A binder for this site on Desti_5033, a bacterial nucleoid-associated protein, must reconcile different kinds of chemistry in a small space. A glycine-rich loop offers little but bare backbone, the nearby methionine, leucine and phenylalanine side chains are hydrophobic, and acidic residues lie all around them. The binder examined here was a nanobody of 118 residues. All structures and binding outcomes described below were predicted, and none was measured.

Target sequence: MFGMKDLIQQAQGLQAKLKDIQDDLAQKTVTGSAGGDMVIVEVSGSQEIISIKIEKELIDPNEMEFLQDLIVAATNDALKKSRDLLAEEMAKATGGLKIPGLF

Starting nanobody: QVQLQESGGGLVQAGGSLRLSCAASGTTLSGNLVGWYRQAPGKEREFVATILNGDSTRYADSVKGRFTISRDNAKNTVYLQMNSLKPEDTAVYYCAVWERVNLTEAYWGQGTQVTVSS

Residues are numbered sequentially along each chain, without an antibody numbering scheme. In the starting model, the nanobody's CDR1 lay against target Gly35 and Phe66, CDR2 met Met38 and the acidic stretch from Glu55 to Glu63, and CDR3 reached from the glycine loop to the helix bearing Asp69 and Asp77. Each mutant was made from, and compared with, the best design so far, called the incumbent.

## Arg58Lys

Arg58, in the binder's CDR2, lay against target Met38, Glu55 and Glu57 and formed a salt bridge with Glu55. Its replacement by lysine was predicted to be neutral, and the starting design remained the incumbent. Lysine gave up Met38 but kept both glutamate contacts and the salt bridge, suggesting that either long, positive side chain could serve here.

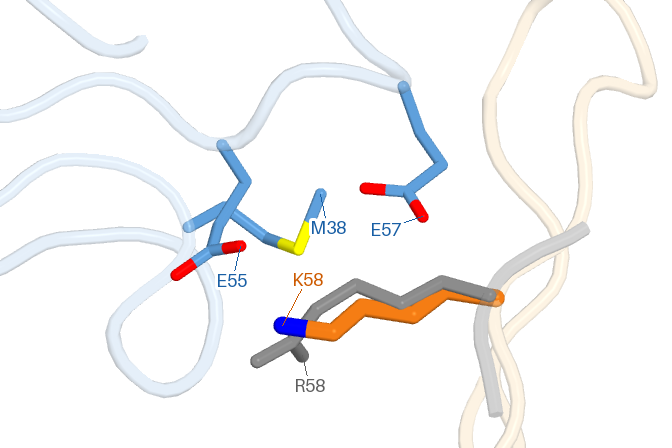
Arg58Lys beside target Met38, Glu55 and Glu57, with the old side chain in gray, the new one in orange and target residues in blue. Each close-up shows one of several predicted models, with close polar atoms joined by dashes; the description keeps to bonds found in a majority of the models.

## Trp98Gln

Trp98 of CDR3 rested on the target's Gly35 and Gly36. With glutamine in its place, computed binding went down sharply, and tryptophan was retained. Glutamine still touched Gly35 and hydrogen-bonded to the backbone of Gly36, while target Met38 exchanged binder Arg58 for Leu33 as a partner. Glycines leave their peptide planes exposed, and a broad indole probably covered them far better than a slim amide could.

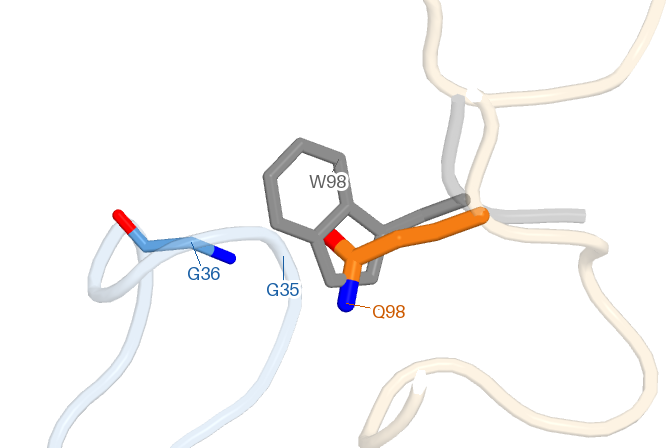
Trp98Gln at target Gly35 and Gly36.

## Leu33Asp

In CDR1, Leu33 contacted target Gly35 and Phe66. Substituting aspartate produced a large predicted loss and was not carried forward. Aspartate only grazed Phe66, and the nanobody shifted. Binder Arg45 and Arg58 found salt bridges to target Asp37 and Asp60, but the hydrogen bonds from binder Gly54 to Glu63 and Ser56 to Asp60 disappeared. A short carboxylate was presumably ill suited to a partly hydrophobic spot on an acidic surface.

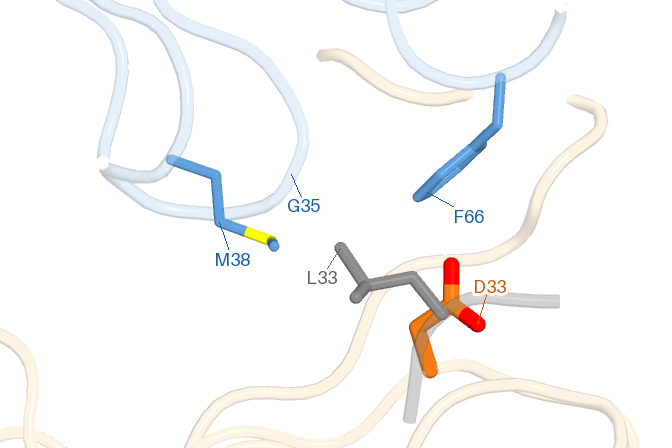
Leu33Asp with target Gly35, Met38 and Phe66.

## Asn53Pro

Asn53 of CDR2 made only marginal contact with target Glu63. The modelled interface improved when it became proline, and this mutant became the incumbent. The proline ring settled against target Phe66. Elsewhere, the backbone of binder Asp55 hydrogen-bonded to Glu63, Leu103 reached Ala73, and Leu33 took over the Met38 contact from Arg58. The gain plausibly came from giving the target's aromatic ring a nonpolar partner.

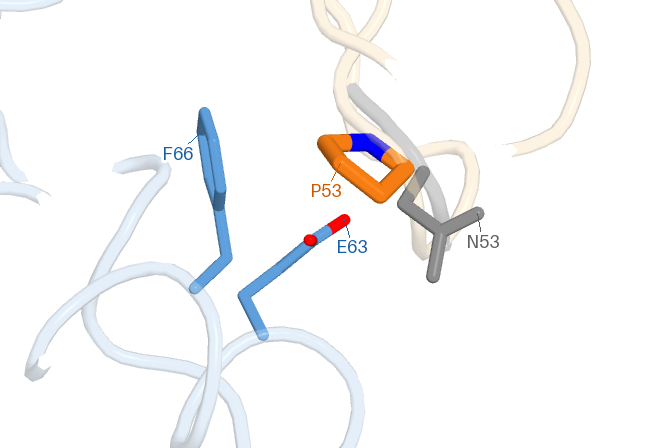
Asn53Pro near target Glu63 and Phe66.

## Leu103Trp

Leu103, in CDR3, made a backbone-to-backbone hydrogen bond with target Gly35 and leaned on Phe66, Asp69, Leu70 and Ala73. Enlarging it to tryptophan left computed binding about where it was, so leucine stayed. Tryptophan reproduced all of these contacts. Binder Arg100 lost Phe66, while Arg58 gained Met38 and a salt bridge to Glu57. The helical surface apparently accommodated extra bulk without rewarding it.

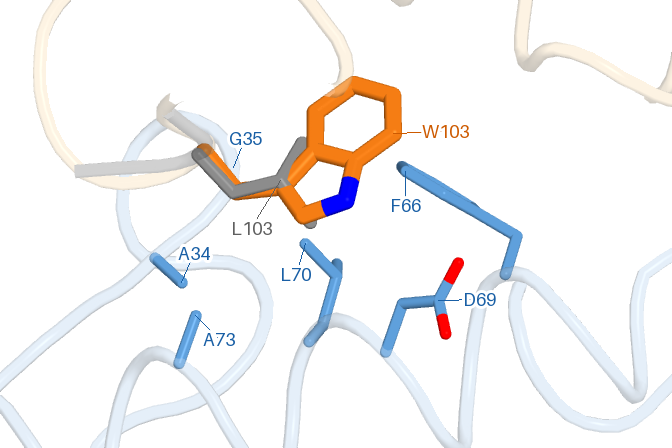
Leu103Trp among target Ala34, Gly35, Phe66, Asp69, Leu70 and Ala73.

## Gly54Arg

Gly54 of CDR2 engaged the target through a backbone hydrogen bond to Glu63. Arginine here brought no clear predicted gain or loss, and the incumbent stood. It preserved that bond, lay along Asn62 and Glu63 and added hydrogen bonds to Asn62, although binder Leu52 lost target Leu58. The new polar bonds may have been worth little more than the bonds to water they displaced.

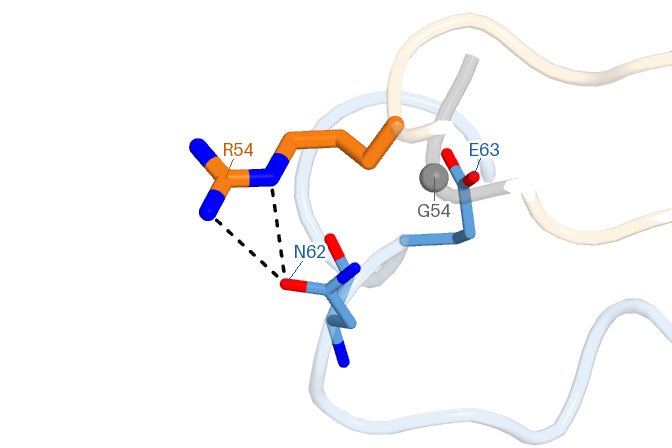
Gly54Arg beside target Asn62 and Glu63.

## Gly54Phe

The same glycine, with its backbone bond to target Glu63, was next replaced by phenylalanine. This too was predicted to be neutral and was set aside. The ring contacted Leu58, Asp60, Glu63 and Phe66, but the backbone bonds from binder positions 54 and 55 to Glu63 were lost, as was Leu52's contact with that residue. New packing seems to have been traded for existing interactions.

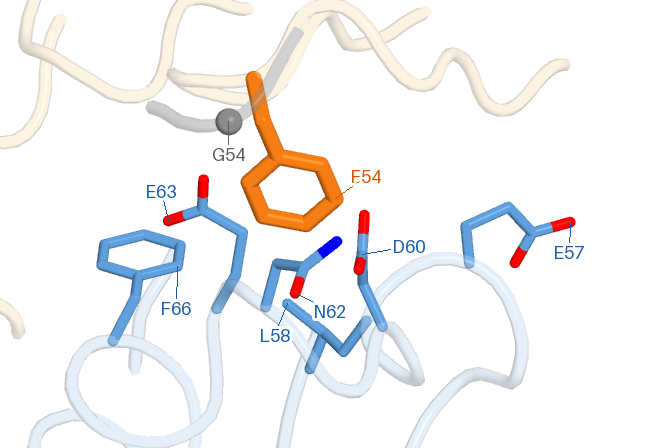
Gly54Phe with target Glu57, Leu58, Asp60, Asn62, Glu63 and Phe66.

## Leu33Lys

In the incumbent, binder Leu33 touched target Gly35, Met38 and Phe66. Lysine at this position was predicted to diminish binding and was discarded. It kept those contacts and hydrogen-bonded to the Gly35 backbone. Binder Arg58 gained a salt bridge to Glu57 but lost its packing against Glu55, and Leu52 lost Leu58. Despite the target's acidity, lysine found no salt bridge, so partly burying its charge was a likely cost.

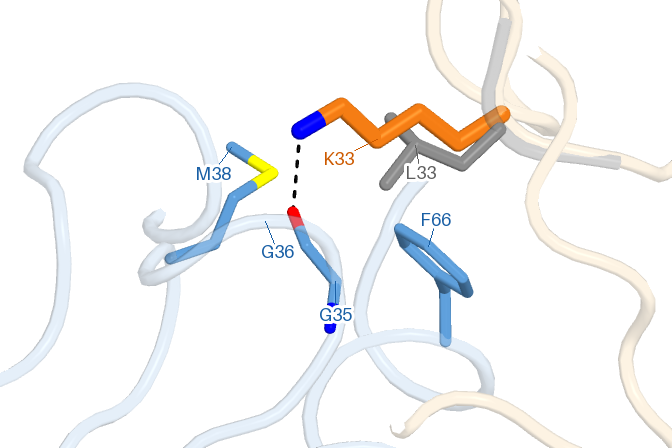
Leu33Lys near target Gly35, Gly36, Met38 and Phe66.

## Leu103Ile

Binder Leu103, bonded to the backbone of target Gly35 and seated against Phe66, Asp69, Leu70 and Ala73, was exchanged for its isomer, isoleucine. The modelled interface deteriorated greatly, and leucine was kept. Isoleucine held the backbone bond but no longer reached Phe66, and neighboring binder Thr104 lost Asp77. Since leucine and tryptophan both reached Phe66, branching at the beta carbon probably put the bulk too close to the main chain.

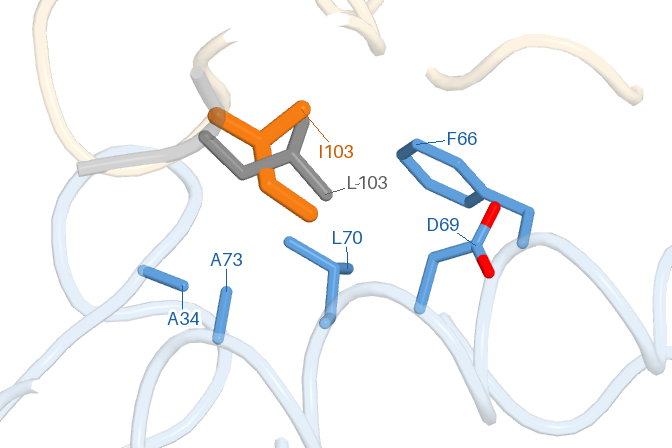
Leu103Ile among target Ala34, Phe66, Asp69, Leu70 and Ala73.

## Arg100His

Arg100 of CDR3 lay against target Phe66 and formed a salt bridge with Asp69. Computed binding was essentially unchanged with histidine, leaving the incumbent in place. Histidine kept the Phe66 contact without the salt bridge, which implies that this ion pair contributed little, as is common for pairs open to solvent.

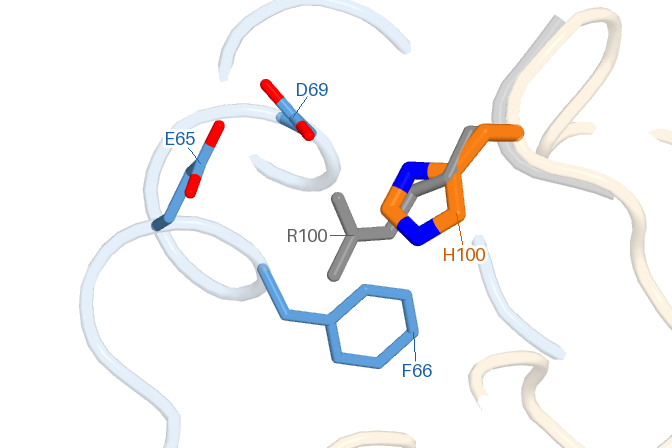
Arg100His beside target Glu65, Phe66 and Asp69.

## Leu33Trp

Tryptophan was introduced in place of binder Leu33, amid target Gly35, Met38 and Phe66. The replacement was predicted to be strongly deleterious and went no further. The complex could not be modelled with confidence, so no new contacts could be assigned. The indole may simply have been too large for the space between the glycine loop and Phe66.

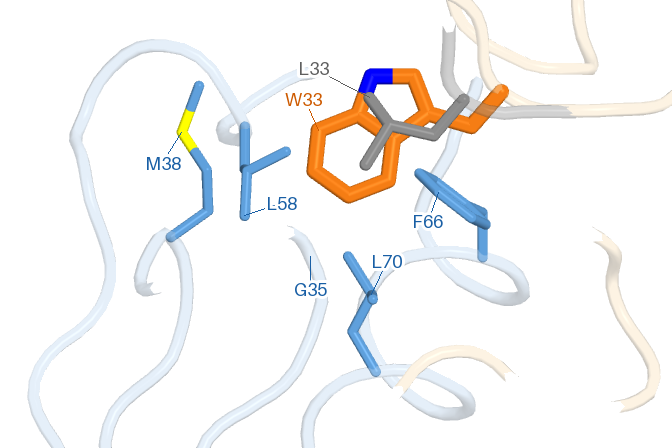
Leu33Trp with target Gly35, Met38, Leu58, Phe66 and Leu70.

## Leu33Gln

Binder Leu33, still in contact with target Gly35, Met38 and Phe66, was then changed to glutamine. Computed binding went up, and the new incumbent carried Asn53Pro + Leu33Gln. Glutamine touched Gly35 and Phe66 and hydrogen-bonded to the Gly35 backbone, while binder Arg58 picked up Met38 and a salt bridge to Glu57. Lysine had made similar bonds, so these alone could not explain the gain. Glutamine's likely advantage was to satisfy the backbone at roughly leucine's size without burying a charge.

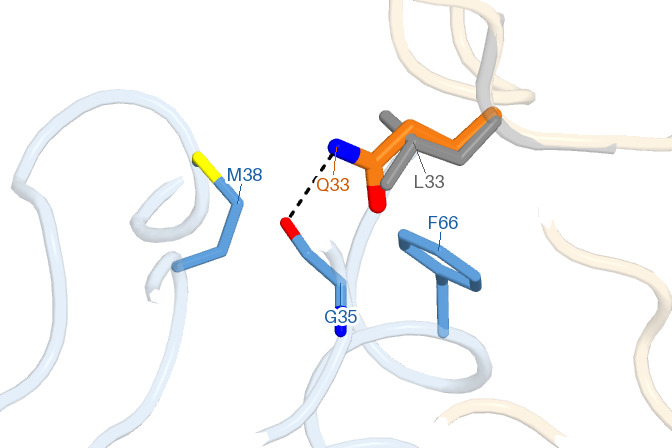
Leu33Gln at target Gly35, Met38 and Phe66.

## Ser56Thr

Ser56 of CDR2 sat against target Glu57 and Glu63, hydrogen-bonding to Asp60, Glu63 and the backbone of Glu57. Threonine was predicted to make little difference, and serine was retained. The bonds to Glu63 and the packing survived, whereas those to Asp60 and Glu57 did not, suggesting that Glu63 was the more important hydrogen-bond partner.

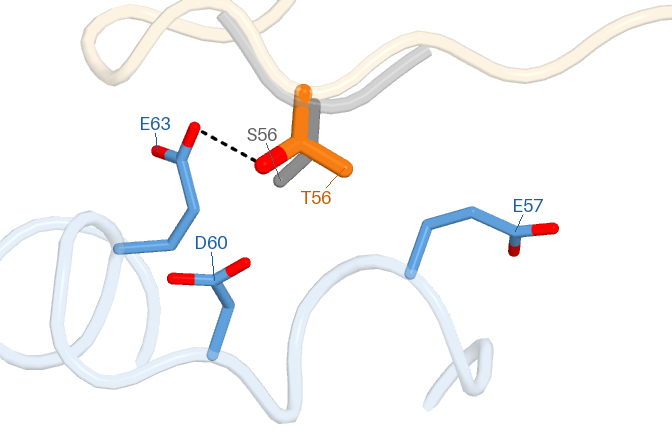
Ser56Thr beside target Glu57, Asp60 and Glu63.

## Gly54Ala

Alanine added a methyl group to binder Gly54, whose backbone was bonded to target Glu63. The modelled interface neither improved nor deteriorated appreciably, and glycine stayed. Alanine kept the bond and touched Asn62 and Glu63. Taken with arginine and phenylalanine, this pointed to a permissive position where side chains added little.

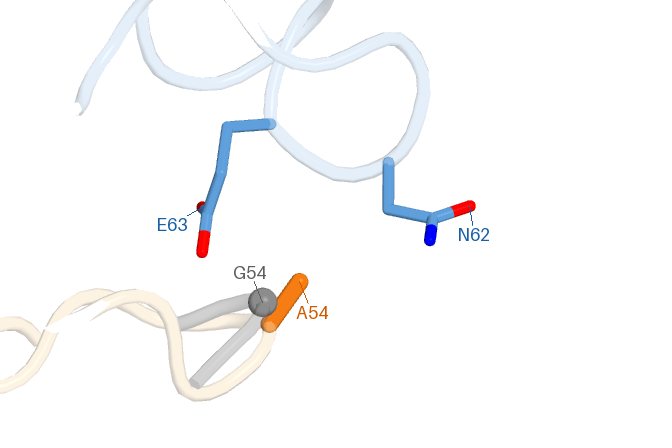
Gly54Ala near target Asn62 and Glu63.

## Gln33Asp

Binder Gln33 hydrogen-bonded to the backbone of target Gly35 and contacted both that residue and Phe66. Aspartate gave a predicted loss, so glutamine was kept. The shorter side chain touched only Gly35, without the hydrogen bond, and target Glu63 lost its contact with Leu52 and its bonds to the Gly54 and Asp55 backbones. As in the starting design, a carboxylate here appeared to unsettle CDR2 as well.

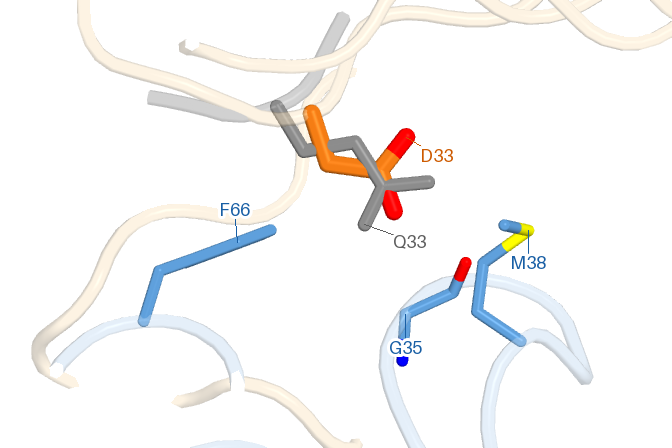
Gln33Asp with target Gly35, Met38 and Phe66.

## Pro53Lys

Pro53 of CDR2 rested against target Phe66. Its replacement by lysine was predicted to be neutral, and proline remained. Lysine also contacted Phe66, presumably through its methylene groups, and binder Leu52 gained a contact with that ring as Arg100 lost one. This suggested that covering Phe66 mattered more than proline's rigidity.

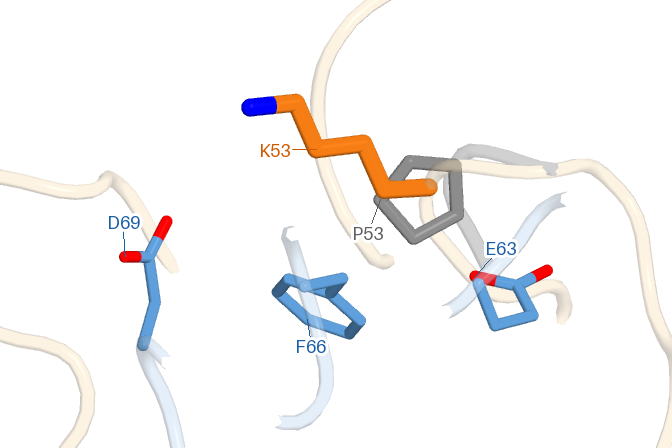
Pro53Lys near target Glu63, Phe66 and Asp69.

## Gly31Ile

Gly31, in the binder's CDR1, had no persistent contact with the target. With isoleucine, computed binding held roughly level, and the incumbent was unchanged. Isoleucine made no lasting contact either, although binder Ser56 lost its hydrogen bond to Asp60. The position was probably too far from the target for its side chain to matter.

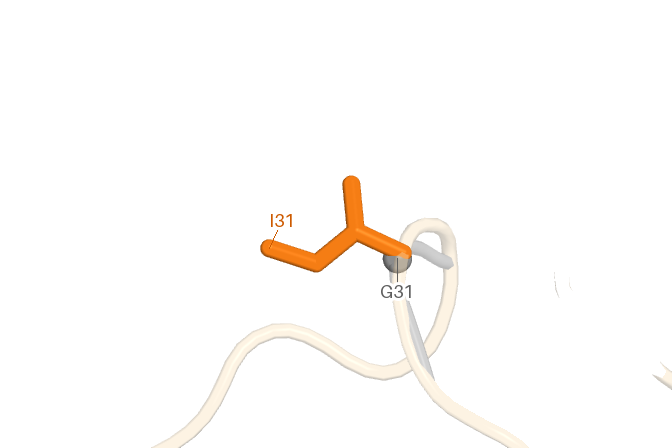
Gly31Ile, with no target residue close enough to be drawn.

## The resulting design and the demands of the site

The best design overall was Leu33Gln + Asn53Pro. It showed a large predicted gain over the starting nanobody, and its interface was modelled with confidence.

Final nanobody: QVQLQESGGGLVQAGGSLRLSCAASGTTLSGNQVGWYRQAPGKEREFVATILPGDSTRYADSVKGRFTISRDNAKNTVYLQMNSLKPEDTAVYYCAVWERVNLTEAYWGQGTQVTVSS

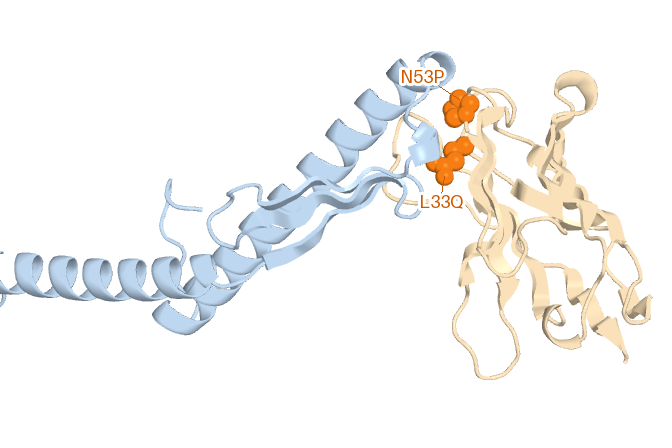
The final complex, with the target in pale blue, the binder in pale orange and the side chains that differ from the start as orange spheres.

The predictions favored a binder that covered the target's glycine loop and surrounded Phe66, with positions 33, 53, 98 and 103 carrying the interface most evidently. Position 33 did best with glutamine, an uncharged side chain of moderate size that could reach Phe66 while bonding to the Gly35 backbone. Position 53 benefited from a side chain that contacted Phe66, whether proline or lysine. Position 98 called for tryptophan's broad face over Gly35 and Gly36, and position 103 for a hydrophobic residue able to reach Phe66, such as leucine or tryptophan.

The acidic surroundings were less demanding. CDR2 met them with hydrogen bonds to Glu63 and with arginine or lysine at position 58, but extra contacts from position 54 brought no predicted gain, and the salt bridge from position 100 appeared dispensable. The replacements to avoid, by these predictions, were a charge of either sign or a bulky indole at position 33, glutamine in place of Trp98, and beta-branched isoleucine at position 103.